The target was a GAF domain-containing protein from Bacteroidota.

Target sequence: MEEKYKLVYKRLEAMVSMEHDLIANMANVAALLHETFGWWWTGFYRVDGESLVLGPFQGPMACTRIPFGRGVCGTAWERRETIIVPDVEQFPGHIACSSLSRSEIVVPIFKDDAVVGVLDIDSKELSAFDQTDAIWLEKIVALL

Starting binder sequence: RDISVERIVDFKSDDDDERIEEALKLIKETLKEYGYEDVFDEVKKKMYIAFSNGAKYVVDLQIKESENTFIVIRVEWKDGKLYLMMKVVEA

All structures and outcomes described here were computed rather than measured, and may not reflect real binding.

## Mutant 1

Carrying alanine 91 to leucine, the binder was predicted to bind about as well as its parent, the starting design. Ala91, the binder's terminal residue, had rested against target Lys6 and Leu7. Leucine reached target Glu3 and kept Lys6 but left Leu7, a trade that apparently brought no gain. The change was not kept.

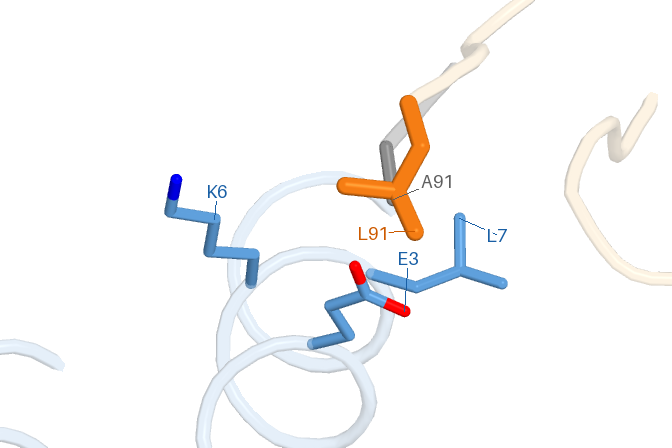
Alanine 91 to leucine near target Glu3, Lys6 and Leu7, with the old side chain gray, the new one orange and target residues blue. In every panel, a dashed line is a polar contact in that particular model; only those that persist from model to model count as bonds in the text.

## Mutant 2

With glutamine 62 to glutamate, asparagine 68 to threonine and phenylalanine 70 to tyrosine installed, the binder was modelled as superior to the parent. Gln62 had hydrogen-bonded to target Arg11, whereas glutamate formed a salt bridge with it and also contacted target Met15. Binder residue 68 still only grazed target Leu7, the ring at 70 still lay against Leu7 and Arg11, and binder Ala91 lost target Lys6. The new charge pair was a plausible source of the gain, although the changes came together. This mutant became the parent.

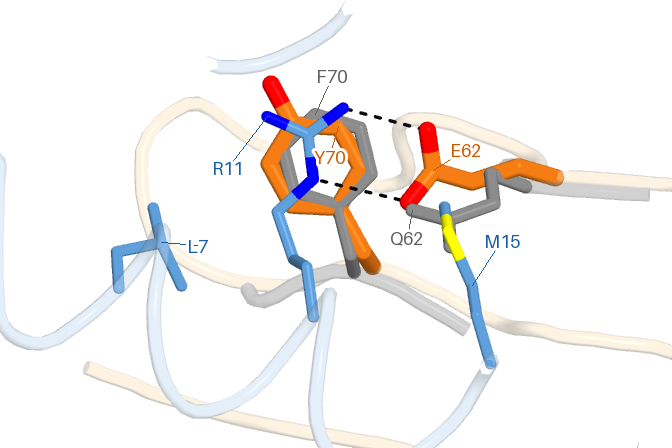
Glutamine 62 to glutamate and phenylalanine 70 to tyrosine, with target Leu7, Arg11 and Met15.

## Mutant 3

Applied together, aspartate 2 to asparagine, glutamate 67 to aspartate and tyrosine 70 to tryptophan were predicted to be detrimental to binding. Asp2, in a binder loop, had formed a salt bridge with target Lys10, and neutral asparagine made no lasting contact. Binder residue 67 remained marginal to target Leu7, while tryptophan kept the contacts with target Leu7 and Arg11. Either the lost charge pair or the larger ring could have contributed. The parent was retained.

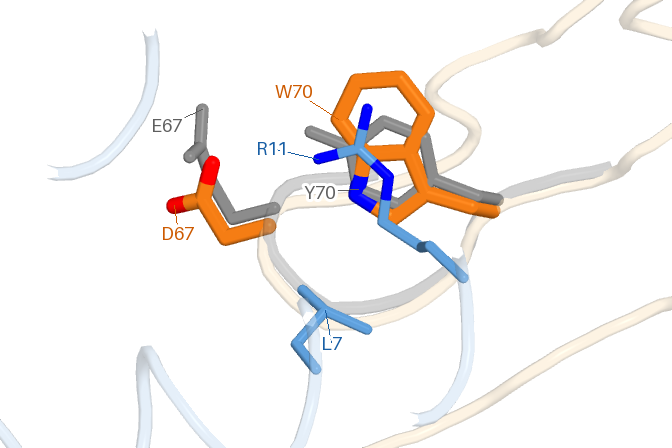
Tyrosine 70 to tryptophan and glutamate 67 to aspartate, with target Leu7 and Arg11.

## Mutant 4

Changing valine 72 to phenylalanine impaired predicted binding. Val72, on the binder's third strand, had sat against the helical target residues Ala14 and Met18. Phenylalanine kept both and reached target Arg11, but binder Glu62 lost target Met15. The ring may have crowded a space suited to a compact side chain, and it was discarded.

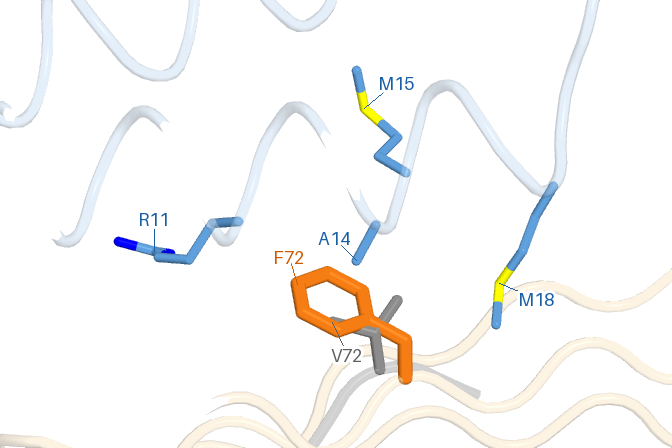
Valine 72 to phenylalanine, with target Arg11, Ala14, Met15 and Met18.

## Mutant 5

Once glutamate 62 to isoleucine was made, the binder was expected to grip the target far more loosely than the parent. Isoleucine preserved this second-strand position's contact with target Met15 but could not form the salt bridge to target Arg11. Nonpolar contact seemed a poor substitute for the charge pair, so glutamate stayed.

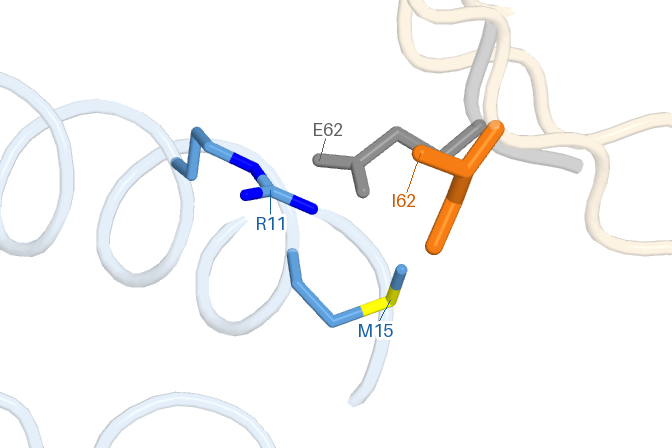
Glutamate 62 to isoleucine, with target Arg11 and Met15.

## Mutant 6

Carrying valine 72 to aspartate, the binder was predicted to be much weaker than the parent. No reliable binding arrangement emerged, so new contacts could not be assigned. Valine had met the nonpolar side chains of target Ala14 and Met18, where a carboxylate would probably give up water without finding a partner. The change was dropped.

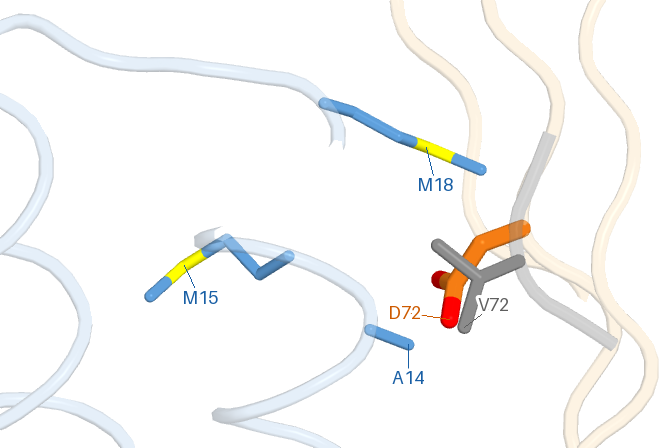
Valine 72 to aspartate, with target Ala14, Met15 and Met18.

## Mutant 7

With tyrosine 70 to aspartate installed, the binder was modelled as greatly inferior. Its placement on the target was uncertain. The third-strand tyrosine had covered target Leu7 and Arg11, and a short, charged side chain presumably could not replace that broad surface, even with an arginine nearby. Tyrosine was retained.

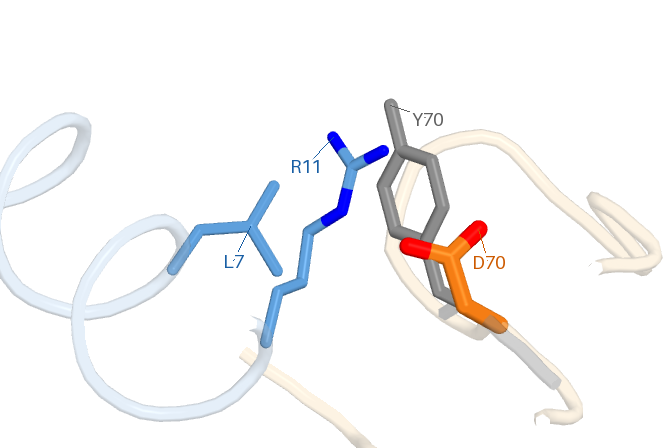
Tyrosine 70 to aspartate, with target Leu7 and Arg11.

## Mutant 8

In combination, glutamate 62 to arginine, lysine 87 to histidine and glutamate 90 to aspartate were predicted to be highly detrimental. The binder also docked differently. In the parent, Glu62 had paired with target Arg11, Lys87 had met target Ala14, Ser17 and Met18, and the backbone of Glu90 had hydrogen-bonded to target Lys10.

Arg62 now contacted target Gln131 and Ile135 and formed a salt bridge with Glu138. His87 hydrogen-bonded to target Thr132, and Asp90 only brushed target Glu2, Lys6 and Trp136. Repulsion between binder Arg62 and target Arg11 may have disfavored the original site, but no change was tested alone. None was kept.

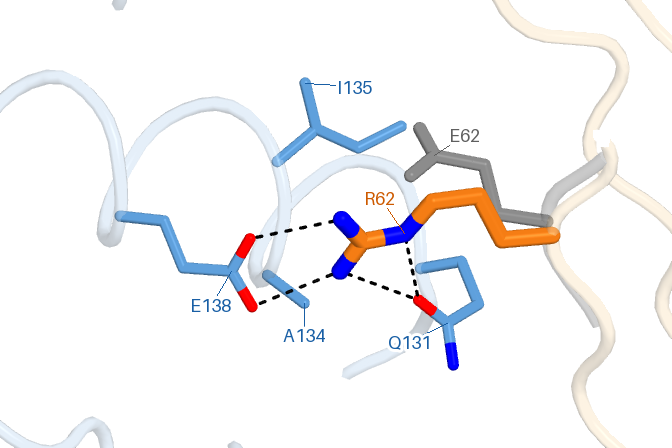
Glutamate 62 to arginine, with the old binder laid onto the new pose beside target Gln131, Ala134, Ile135 and Glu138.

## Mutant 9

Changing methionine 85 to proline had no net effect on predicted binding. Both residues contacted target Met18 from the binder's fourth strand. Proline often disrupts strands, but here the contact survived, suggesting a permissive position. The parent was unchanged.

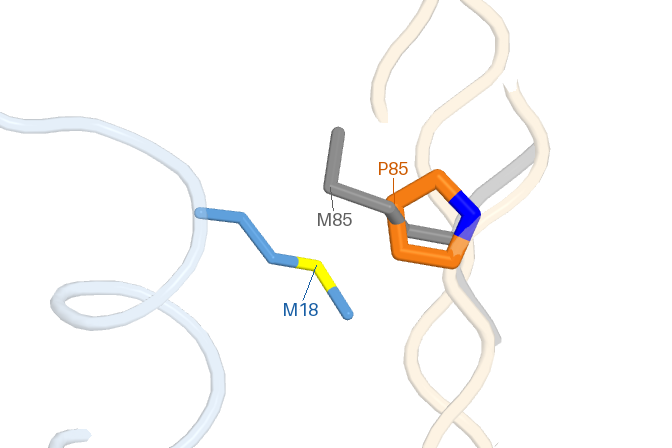
Methionine 85 to proline, with target Met18.

## Mutant 10

Once glutamate 62 to tryptophan, tyrosine 70 to tryptophan and valine 89 to glutamate were made, the expected grip was far looser than the parent's. The binder could not be placed with confidence. The changes removed the salt-bridge partner of target Arg11, enlarged the ring over target Leu7, and put a charge where valine had lain against target Lys10 and Arg11. Their effects could not be separated, although losing Glu62 alone had been costly in mutant 5. All were discarded.

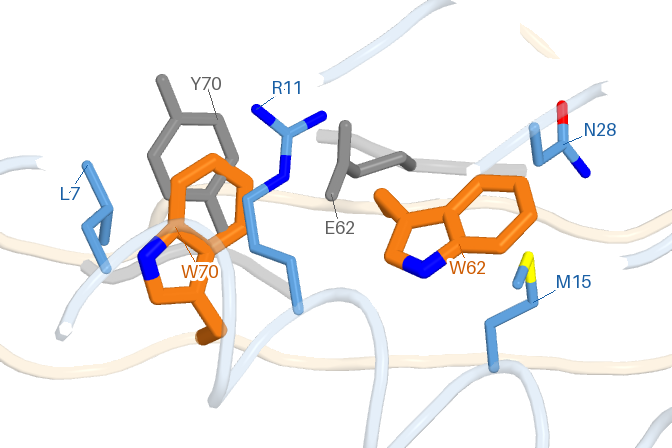
Glutamate 62 to tryptophan and tyrosine 70 to tryptophan, with target Leu7, Arg11, Met15 and Asn28.

## Mutant 11

Carrying glutamate 62 to alanine, the binder was predicted to be far weaker than the parent. Alanine scarcely reached target Arg11 and lost both the salt bridge and the contact with target Met15. Since small and large nonpolar residues fared similarly, the missing carboxylate was the likely common cause. Glutamate was retained.

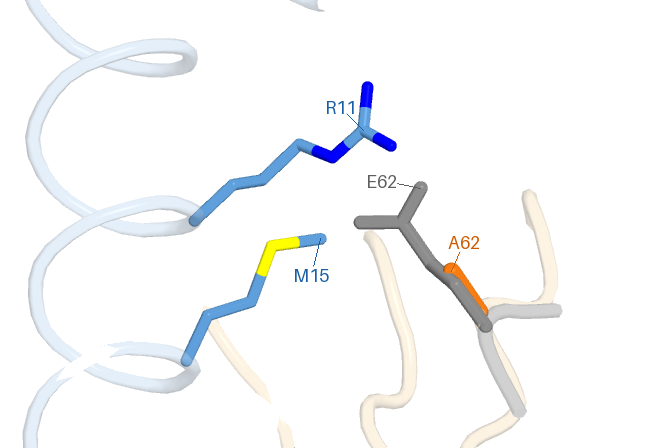
Glutamate 62 to alanine, with target Arg11 and Met15.

## Mutant 12

With valine 89 to isoleucine installed, the binder was modelled as inferior to the parent. The fourth-strand valine had rested against target Lys10 and Arg11. Isoleucine kept Lys10 but exchanged Arg11 for Ala14, and binder Ala91 lost target Leu7. One extra carbon apparently disturbed a close fit, and the change was not adopted.

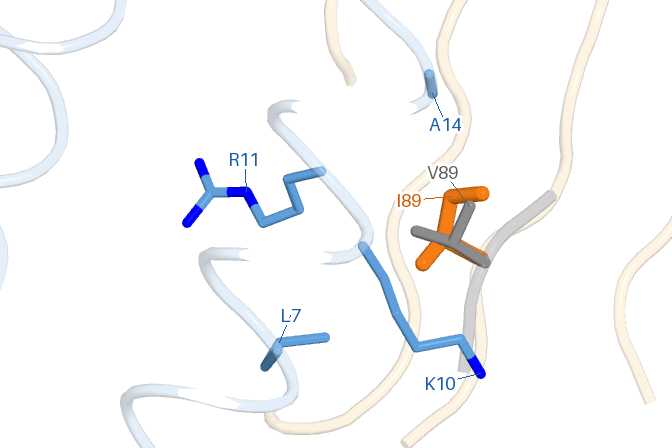
Valine 89 to isoleucine, with target Leu7, Lys10, Arg11 and Ala14.

## Mutant 13

Applied to the parent, tyrosine 70 to phenylalanine was predicted to be neutral for binding. The ring still covered target Leu7 and Arg11, although binder Glu62 no longer contacted target Met15. Neither the hydroxyl nor that contact appeared essential, which suggested that tyrosine had contributed little to the gain in mutant 2. The parent kept Tyr70.

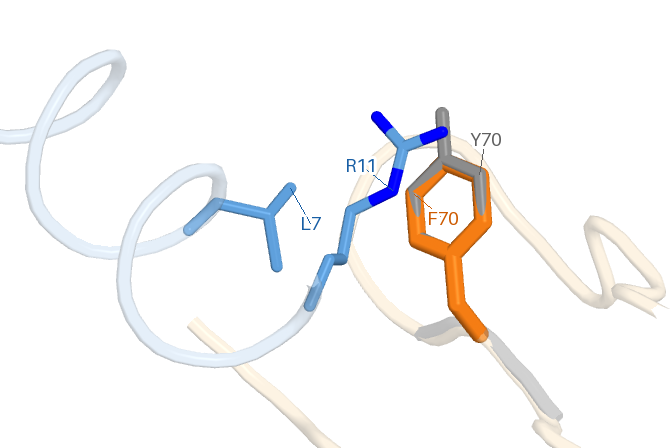
Tyrosine 70 to phenylalanine, with target Leu7 and Arg11.

## Mutant 14

Changing glutamate 90 to serine enhanced predicted binding. Both residues, on the binder's fourth strand, hydrogen-bonded to target Lys10 through their backbone, so the contacts did not explain the gain. This mutant became the parent.

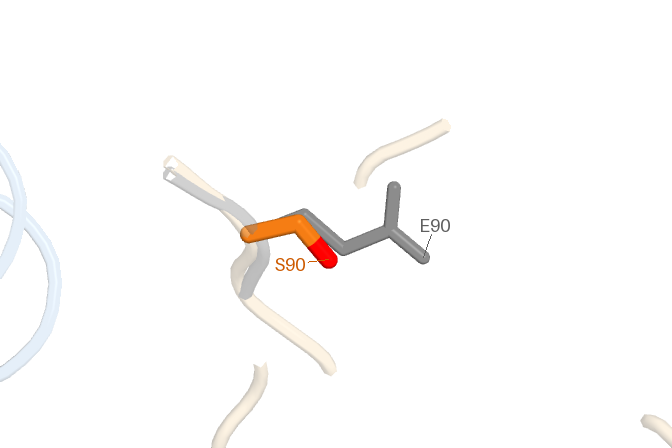
Glutamate 90 to serine, with no target residue close enough to be drawn.

## Mutant 15

Once methionine 85 to arginine was made, the binder was expected to grip about as tightly as the parent. Arginine kept the contact with target Met18 and added a hydrogen bond to the backbone of target Ser17. That bond may merely have replaced one to water. As with proline, the position seemed tolerant, and methionine stayed.

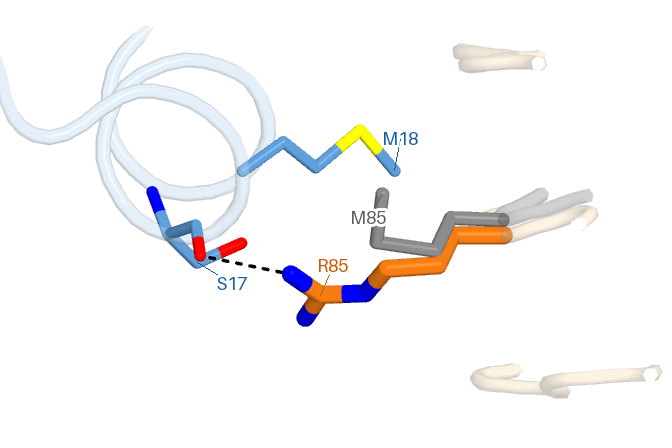
Methionine 85 to arginine, with target Ser17 and Met18.

## Mutant 16

Carrying alanine 91 to leucine, the binder was predicted to be stronger than the parent. Here alanine had contacted only target Leu7, and leucine kept it while adding target Glu3 and Lys6. In mutant 1 the same change had given up Leu7, so its value probably depended on the changes accumulated since. It was kept.

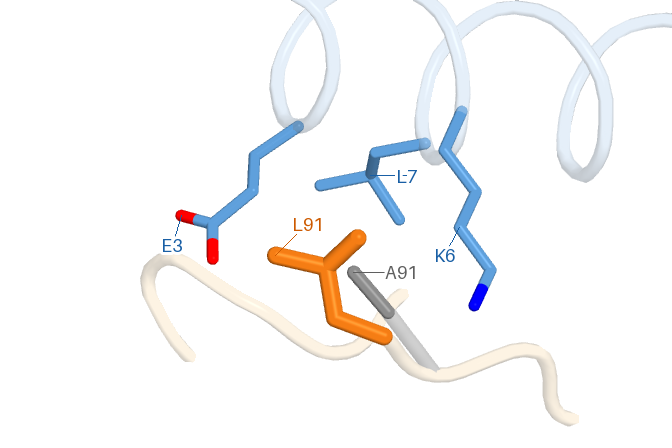
Alanine 91 to leucine, with target Glu3, Lys6 and Leu7.

## Final design and target preferences

Mutant 16 was the best design, with a confidently modelled interface and predicted binding far better than the start. It carried glutamine 62 to glutamate, asparagine 68 to threonine, phenylalanine 70 to tyrosine, glutamate 90 to serine and alanine 91 to leucine.

Final binder sequence: RDISVERIVDFKSDDDDERIEEALKLIKETLKEYGYEDVFDEVKKKMYIAFSNGAKYVVDLEIKESETTYIVIRVEWKDGKLYLMMKVVSL

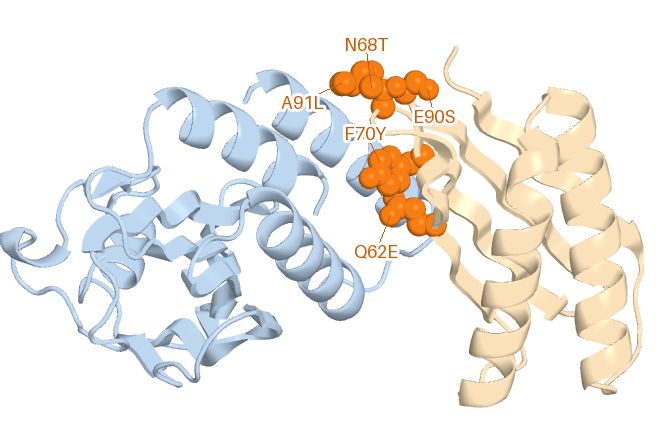
The final complex, with the target pale blue, the binder pale orange and side chains differing from the start as orange spheres.

The predictions favored binder strands laid against the target's helical face from Glu3 to Met18. The clearest preferences were glutamate at binder position 62 to pair with target Arg11, tyrosine or phenylalanine at 70 over target Leu7 and Arg11, and compact valines at 72, against target Ala14 and Met18, and at 89, against target Lys10 and Arg11. Serine was favored over glutamate at 90, and leucine at 91 helped when it spanned target Glu3, Lys6 and Leu7. Position 85 accepted methionine, proline or arginine.

Binder Asp2 and Arg74 formed salt bridges with target Lys10 and Glu19, respectively, and binder Lys87 lay against target Ala14 and Met18, but none was varied alone. The predictions argued against nonpolar replacements for Glu62, aspartate at 70 or 72, and added bulk at 72 or 89.